The target is a DUF3499 family protein from Acidimicrobiales, possibly a single domain of it: MRRSCARPGCGEPAVVTLSYDYRAATVWLEPLAPEAHPMTHDLCERHAARTAPPRGWQLVMGSATPARPEPLLAS

The starting antibody Fv has heavy (HC) and light (LC) chains, each numbered sequentially: VH: EVQLVESGAEVKKPGSSVKVSCKASGGTVRVITSSWVRQAPGQGLEWMGRIYFRSQVTRYAQKFQGRVTITADESTSTAYMELSSLRSEDTAVYYCARAFIYRLSWILDYWGQGTTVTVSS VL: QSALTQPASVSGSLGQSVTISCTGTSSIIGGDNPVSWYQQHPGKAPNLMIYDNNRTSGVSNRFSGSKSGNTASLTISGLQAEDEADYYCSSSDSDFNVVFGGGTKLTVL

Predicted complex (target, then binder):
């Protein structure tokens, strides 16, 4: 089943899932979750690309796209 | 470590199609996307398109729209790029790559070894 | 005729520094649009070196990236023979297509 972008008025297909970790002040962008969840947000390419974390928070691509700056850790 | 392994070299006649596979294996890294880049002999890099494994959403460069089809099978971590109506100028090395999104940009952090496709008349 | 323009070649002697430029429009490399740099040795796949001003893991601190206005720069200090390669800059356009510069051949003298 194709899910749509969570942004109001956007009808584009979702490609990633955004979630918040309030304890770590971190916004995660991860592969589209298998199922929708009320505490996460599915985003299209456009809105995923424009995601900015709240001030003082980090934005991290999840385990599916570990930062290439440390490829030795990907083993 | 994550590796992207592409299928072997191909020799094709004009007018035919080629389908290159790209399998991701190893490590704990999940592949979100499969991107495809080609390089003709002595030439630069040319992006062809991408697919998202889970959603199956595709985006193709305008130059290849209508001739390229990119597919992916999440269960086998394998993507495929098929280029139809081949011409001699399609002779190139075809790379698959994984991308991650960083502030309005797609960064290609892991690359396959490349598949040489030769189109000879 | 890439939207990102690089010099065709650059050379430097062992131990010197060189800078490779990458120029585009404000829509492709202006503002916060990051530029990435790939190194390609003959017969090998490209390898990601830099995205924005971040080095990928395992890349020597002799490599650095910067951007000013519509020009991004890759600077390689302390040139070594192994740095002889082709270098490509890349960014994404407003339609989220990946764009590469034409490439720069670095010769180490």
């Amino acid at each position: 089943m194709r899910r749509s972008c969570a942004r109001p008025g956007c009808g584009e297909p979702a490609v990633v899932t955004l979630s918040y970790d309030y304890r770590a002040a971190t916004v995660w962008l991860e592969p589209l979750a298998p199922e929708a969840h009320p505490m996460t947000h599915d985003l299209c390419e456009r809105h995923a690309a424009r995601t900015a974390p709240p001030r003082g928070w980090q934005l991290v691509m999840g385990s599916a796209t570990p930062a290439r700056p440390e490829p030795l850790l990907a083993s | 470590e994550v590796q992207l392994v592409e299928s072997g070299a191909e020799v094709k006649k004009p007018g035919s199609s080629v389908k290159v596979s790209c399998k991701a294996s190893g490590g704990t890294v999940r592949v979100i996307t499969s991107s495809w880049v080609r390089q003709a002999p002595g030439q630069g890099l040319e992006w062809m398109g991408r697919i998202y494994f889970r959603s199956q959403v595709t985006r193709y460069a305008q130059k290849f729209q209508g001739r390229v089809t990119i597919t992916a099978d999440e269960s086998t971590s394998t993507a495929y790029m098929e280029l139809s109506s081949l011409r001699s100028e399609d002779t190139a090395v075809y790379y698959c790559a994984r991308a991650f999104i960083y502030r309005l940009s797609w960064i290609l952090d892991y690359w396959g070894q490349g598949t040489t496709v030769t189109v000879s008349s | 005729q890439s939207a990102l323009t690089q010099p065709a070649s650059v050379s430097g002697s062992l131990g010197q520094s060189v800078t490779i430029s990458c120029t585009g429009t404000s829509s492709i490399i202006g503002g916060d649009n990051p530029v990435s740099w790939y190194q390609q040795h003959p017969g090998k796949a490209p390898n990601l070196m830099i995205y924005d001003n971040n080095r990928t893991s395992g890349v020597s601190n002799r490599f650095s990236g910067s951007k000013s206005g519509n020009t991004a720069s890759l600077t390689i200090s302390g040139l070594q023979a192994e740095d002889e390669a082709d270098y490509y800059c890349s960014s994404s356009d407003s339609d989220f297509n990946v764009v590469f510069g034409g490439g720069t051949k670095l010769t180490v003298l």

All structures and binding outcomes described here come from computation, and none has been measured.

What happens with HC S55→Y + HC W106→H, when the serine grazes target A14, V15 and L32 and the tryptophan rests on target E45 and A49? The pair is expected to reduce affinity greatly, and the starting design remains the running best. No reliable pose emerges. Tyrosine may crowd the small serine's site, or histidine may cover the target helix poorly.

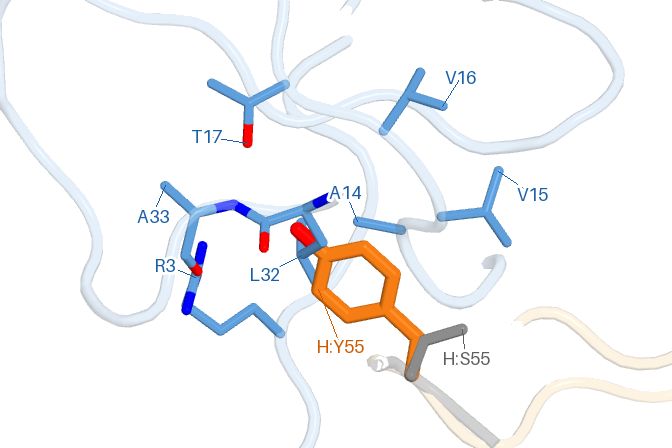
HC S55→Y is overlaid on the earlier pose near target A14, V15 and L32, with the old side chain gray, the new one orange and the target blue. Here and below, any dashes link polar atoms that lie close in one sampled model; some don't hold up in repeat predictions, and the text doesn't count them.

Does LC T56→D + LC S57→D matter, given that neither CDR-L2 residue holds a lasting contact with the target? It scores below the running best. The complex cannot be placed with confidence, and the original contacts do not explain why two added negative charges would hurt.

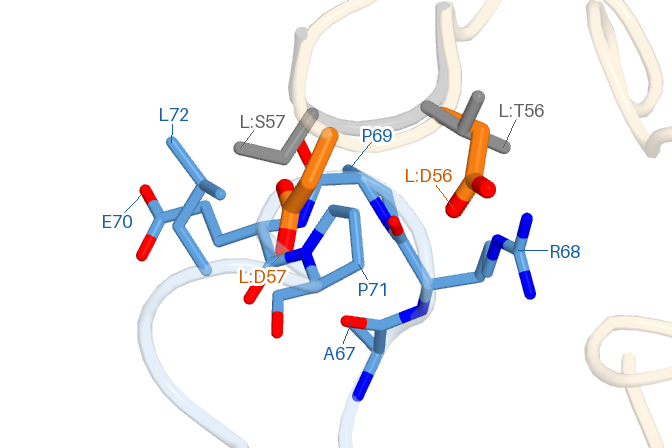
LC T56→D + LC S57→D is overlaid on the earlier pose beside target A67 to L72.

How does HC R30→N + HC L104→G fare, where the arginine brushes target S63 and T65, and the leucine lies against target A49 and R50 with a backbone hydrogen bond to A49? Predicted affinity is about unchanged, so the step is not kept. In a shifted pose, HC N30 brushes target G62 and S63, while HC G104 retains the backbone bond, which needs no side chain.

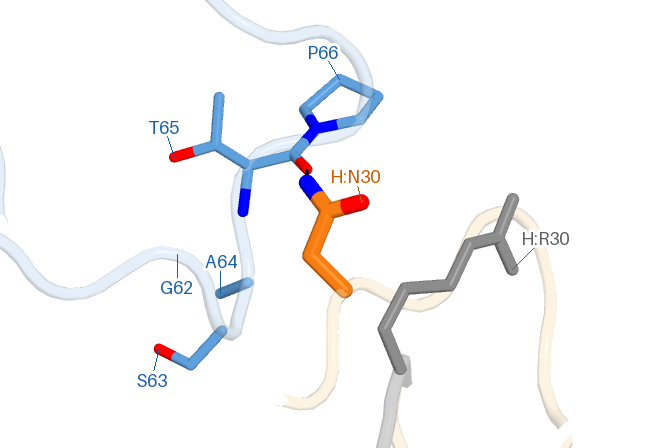
HC R30→N is shown near target G62 to P66.

What about HC R30→N + HC Y52→F, which also alters a tyrosine that sits against target V15 and E45 and hydrogen-bonds to E45? The result is a much poorer predicted binder with an uncertain pose. Phenylalanine lacks the bonding hydroxyl, which may matter in this setting, though the step does not separate the mutations.

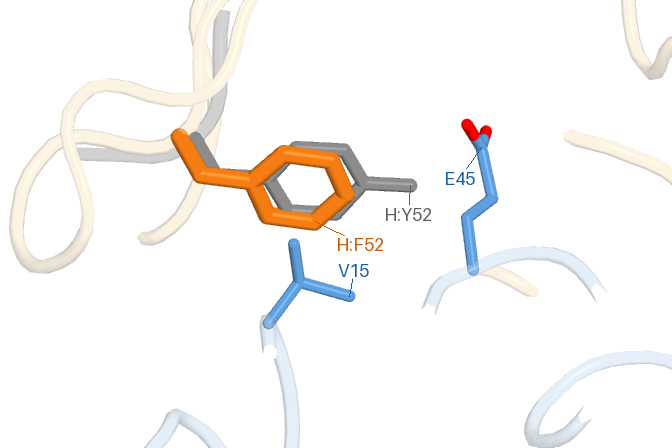
HC Y52→F is shown with target V15 and E45.

What follows from HC Y52→F + LC T56→A + LC F96→L, changing that tyrosine, the noncontacting threonine and a ring lying on target R46 and A49? This variant scores far below the running best. It has no dependable pose, but altering two contacts with the same helix may unsettle the fit.

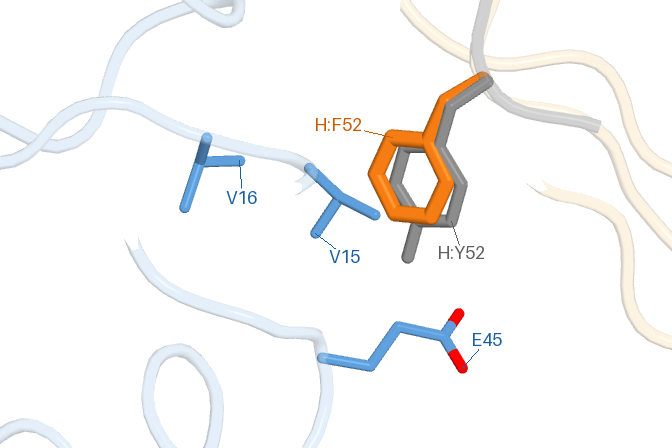
HC Y52→F is overlaid on the earlier pose by target V15, V16 and E45.

Where does HC Y52→F + HC L104→N + LC T56→A land, with the leucine on target A49 and R50 changing alongside the same tyrosine and threonine? It is expected to reduce affinity. The pose is again unresolved. Three losses share HC F52, suggesting that it suits these particular surroundings poorly, although it is never tested alone.

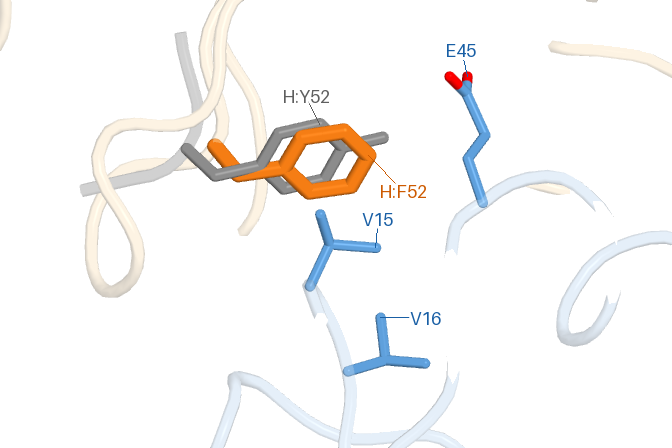
HC Y52→F appears beside target V15, V16 and E45.

What does HC V31→Q + LC R55→L do at two positions without a stable target contact? It gives a poorer predicted binder whose placement is unclear. The contacts offer no explanation.

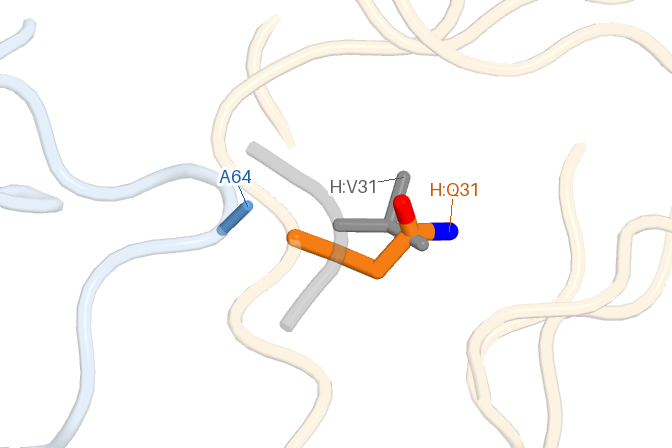
HC V31→Q is shown near target A64.

How does HC R54→I + HC S55→M + HC D109→Y compare, when the arginine leans on target L32 and hydrogen-bonds to its backbone, the serine lightly touches nearby, and the aspartate has no regular partner? Predicted affinity falls sharply, and no trustworthy pose is found. Isoleucine's side chain cannot donate that hydrogen bond, which is one possible cause.

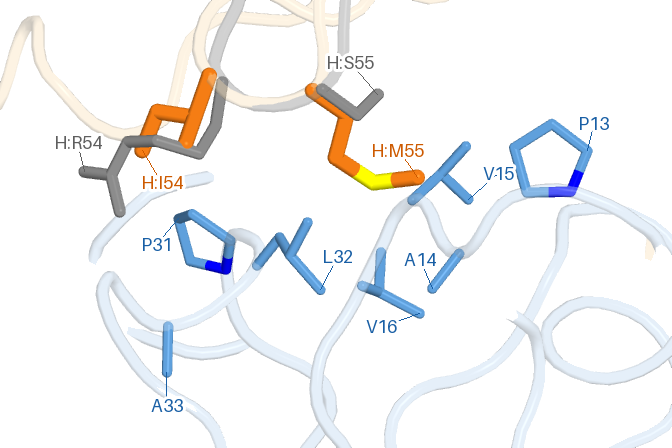
HC R54→I + HC S55→M is overlaid on the earlier pose near target V15, P31 and L32.

What comes of HC L104→G + LC T56→A, removing the side chain over target A49 and R50 and trimming the noncontacting threonine? It scores about level with the running best and is set aside. The pose moves, HC G104 only skims target A49, and HC I101 leaves that residue. A hydrogen bond from HC R98 to the target S63 backbone may compensate, as may HC R59 and LC F96 settling against target E45.

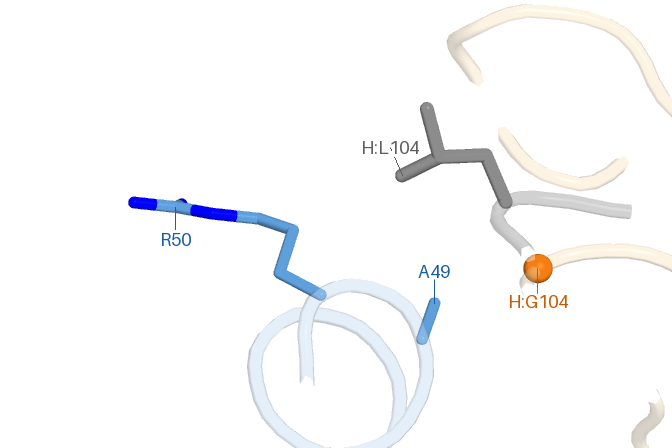
HC L104→G is shown with target A49 and R50.

What is the effect of HC R30→D + HC F100→L + HC W106→F, where the arginine grazes target S63 and T65, the phenylalanine has no consistent contact, and the tryptophan covers target E45 and A49? Expected affinity hardly moves, and the starting design stays. In an altered pose, HC D30 meets target P31 and S63, bonding to the latter's backbone. HC L100 reaches target M61, and HC F106 and LC F96 lie on target E45. Lost packing between CDR-H3 and target A49 may cancel these gains.

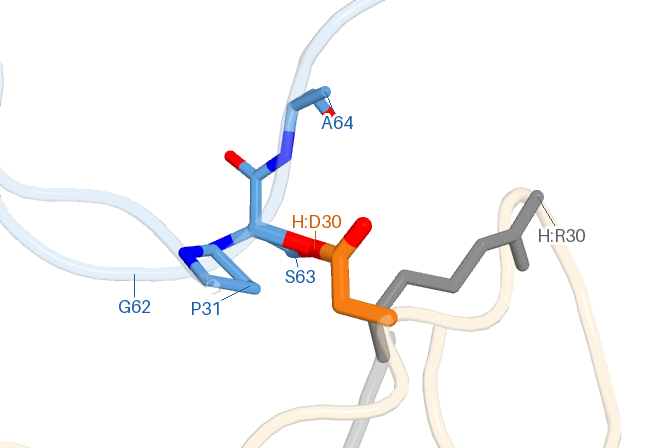
HC R30→D is shown near target P31 and S63.

How does HC R30→N + LC F96→L do, replacing the arginine near target S63 and T65 and the ring on target R46 and A49? It is expected to enhance affinity and becomes the running best. The binder repositions, with HC N30 grazing target P31 and S63, LC L96 fitting against target E45 and R46, and the LC S94 backbone hydrogen-bonding to target R46. A better seat on the helix is a plausible reason, but neither mutation can be credited alone.

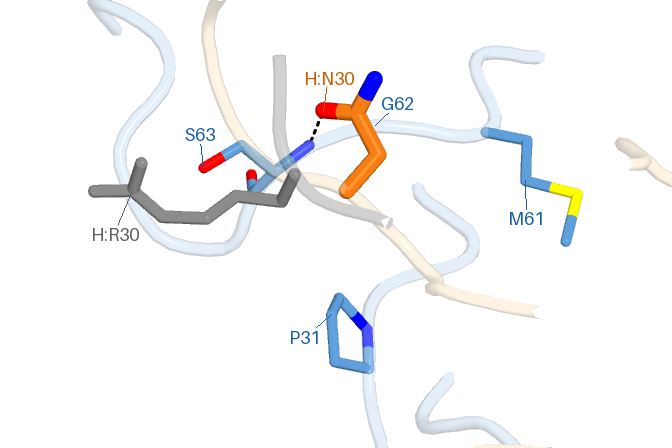
HC R30→N is shown near target P31 and S63, with the old binder overlaid on the new pose.

On this background, what does HC Y52→F + HC L104→G + HC W106→F bring, with the tyrosine on target V15 and bonded to E45, the leucine on target A49 and R50, and the tryptophan on target E45? It scores above the running best, and all three mutations carry forward. HC F52 loses the hydrogen bond but contacts target V15, V16 and E45, HC G104 keeps its backbone bond, and HC F106 stays on target E45. HC I32, S55 and R59 gain packing against target M61, V15 and E45, respectively. Smaller side chains may let the surfaces nestle together, so the value of HC F52 appears to depend on its company.

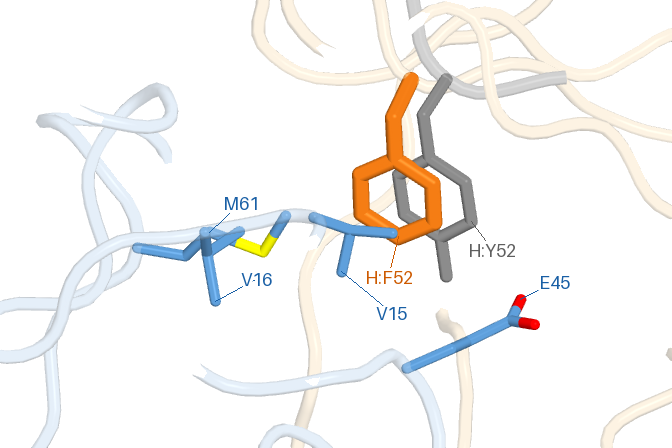
HC Y52→F is shown among target V15, V16, E45 and M61.

What if HC R54→W + HC F106→N replaces the arginine bonded to target L32 and the ring on target E45? A far poorer predicted binder results, lacking a clear pose. Rigid tryptophan may miss the backbone that arginine reaches, and asparagine offers little packing surface.

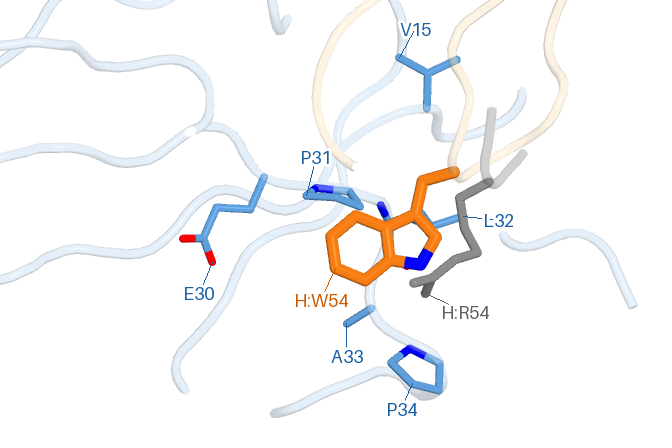
HC R54→W is overlaid on the earlier pose near target P31, L32 and A33.

Does anything change with LC N33→V + LC S94→D, when the asparagine has no persistent contact and the serine's backbone bonds to target R46? Predicted affinity stays much the same, and the pair is not adopted. LC V33 remains uninvolved and LC D94 keeps the bond, presumably because it uses the main chain.

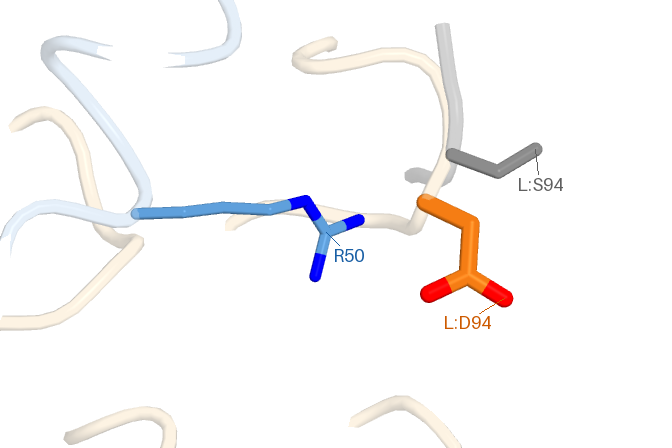
LC S94→D is shown near target R50.

How does HC T33→Q + HC F106→Y turn out, given a threonine just touching target M61 and a phenylalanine against target E45? It scores far below the running best. HC Y106 hydrogen-bonds to target E45 and LC L96 gains target A49, but HC Q33 has no firm contact. HC F52, HC R59 and LC L96 lose their packing with target V16, E45 and R46, respectively. The new bond apparently cannot repay the disturbed fit.

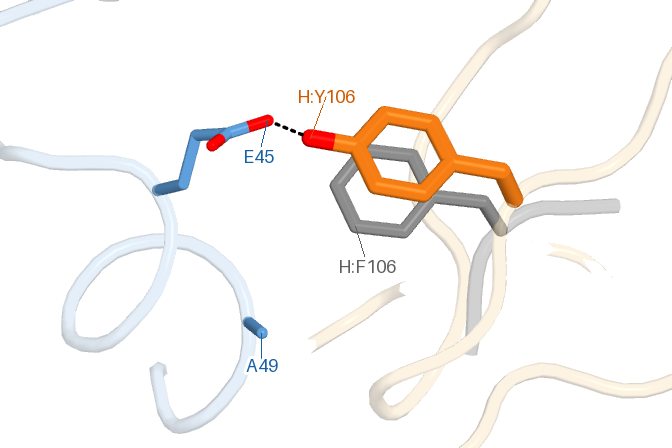
HC F106→Y is shown with target E45 and A49.

What results from HC F100→M + LC S94→D, where the phenylalanine now rests on target M61 and the serine's backbone bonds to target R46? The step is expected to reduce affinity. The bond survives and HC I101 gains target L29, but HC M100 only grazes target M61. Since LC D94 was tolerated in another pairing, thinner cover over that methionine is the likelier cause.

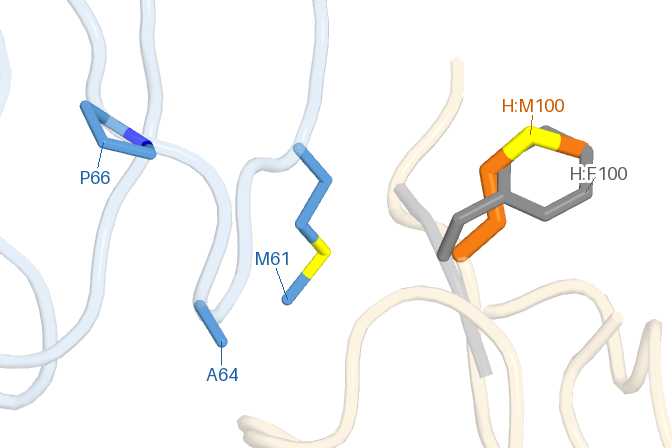
HC F100→M is shown near target M61, A64 and P66.

And HC I32→T + HC F100→S, where the isoleucine spans target E30, P31 and M61 and the phenylalanine shares M61? This is a much poorer predicted binder. The pose shifts, leaving HC T32 faintly touching target P31 and HC S100 skimming target M61 and G62. Packing of HC F52 with target V16 and HC R59 with target E45 also disappears. Small polar groups probably leave this hydrophobic patch underfilled.

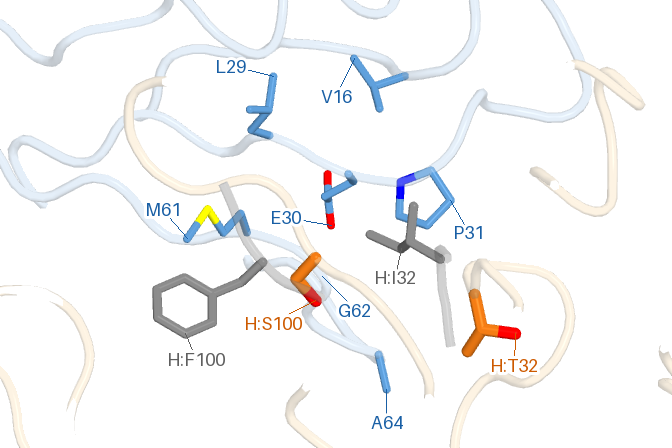
HC I32→T + HC F100→S is shown around target E30, P31, M61 and G62.

What happens with HC V31→I + HC A99→V, when the valine has no settled contact and the alanine only brushes target M61? The variant scores above the running best and replaces it. Contacts at both positions are unchanged, while HC F106 gains target A49. The larger side chains may adjust the loops, but their own contacts do not explain the gain.

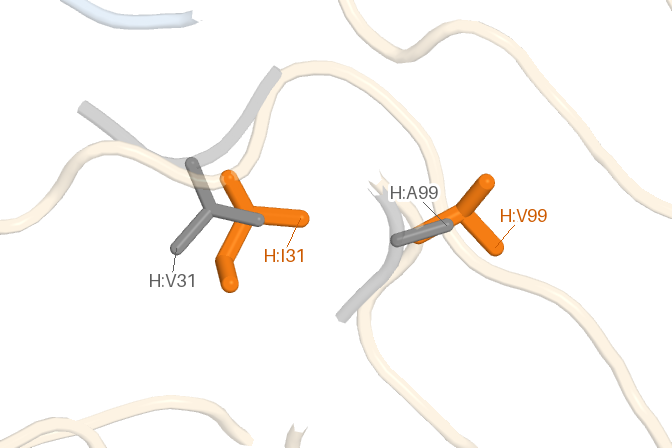
HC V31→I + HC A99→V is shown with no target residue near enough to draw.

The overall best carries HC R30→N + HC V31→I + HC Y52→F + HC A99→V + HC L104→G + HC W106→F + LC F96→L. It is a far better predicted binder than the start, and its interface is modelled with moderate confidence.

Its sequence is: VH: EVQLVESGAEVKKPGSSVKVSCKASGGTVNIITSSWVRQAPGQGLEWMGRIFFRSQVTRYAQKFQGRVTITADESTSTAYMELSSLRSEDTAVYYCARVFIYRGSFILDYWGQGTTVTVSS VL: QSALTQPASVSGSLGQSVTISCTGTSSIIGGDNPVSWYQQHPGKAPNLMIYDNNRTSGVSNRFSGSKSGNTASLTISGLQAEDEADYYCSSSDSDLNVVFGGGTKLTVL

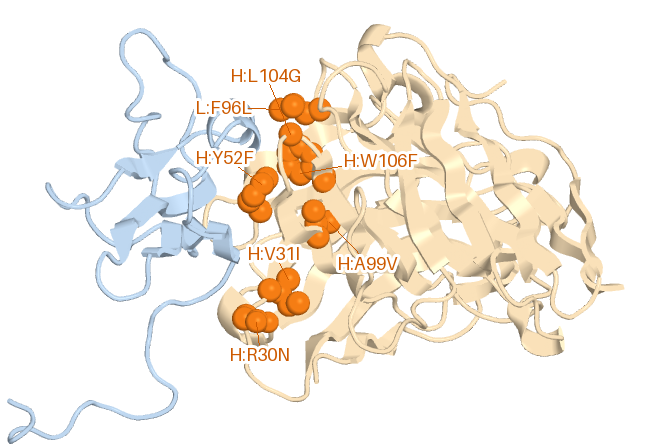
The whole final complex has the target in pale blue, the binder in pale orange and the mutated side chains as orange spheres.

The predictions favor a binder that surrounds target E45 with salt bridges from HC R50 and R59 and nonpolar packing from HC F52, HC F106 and LC L96. Around target M61, they favor substantial hydrophobic side chains at HC I32, F100 and I101. Small HC S55 and nonpolar HC V57 fit against target V15, while HC R54 supplies a long hydrogen-bond donor for the backbone of target L32. HC G104 and LC S94 reach target A49 and R46 through their backbones, and appear to allow more freedom of side chain.

The combinations to avoid, by these predictions, put polar groups at HC 106, replace HC R54, enlarge HC S55, thin the cover over target M61 or add acidic residues to CDR-L2. HC F52 is favored only in combination with the other accepted changes, including smaller residues at HC 104, HC 106 and LC 96. Because every step changes several residues, these preferences are best read as applying to sets of side chains.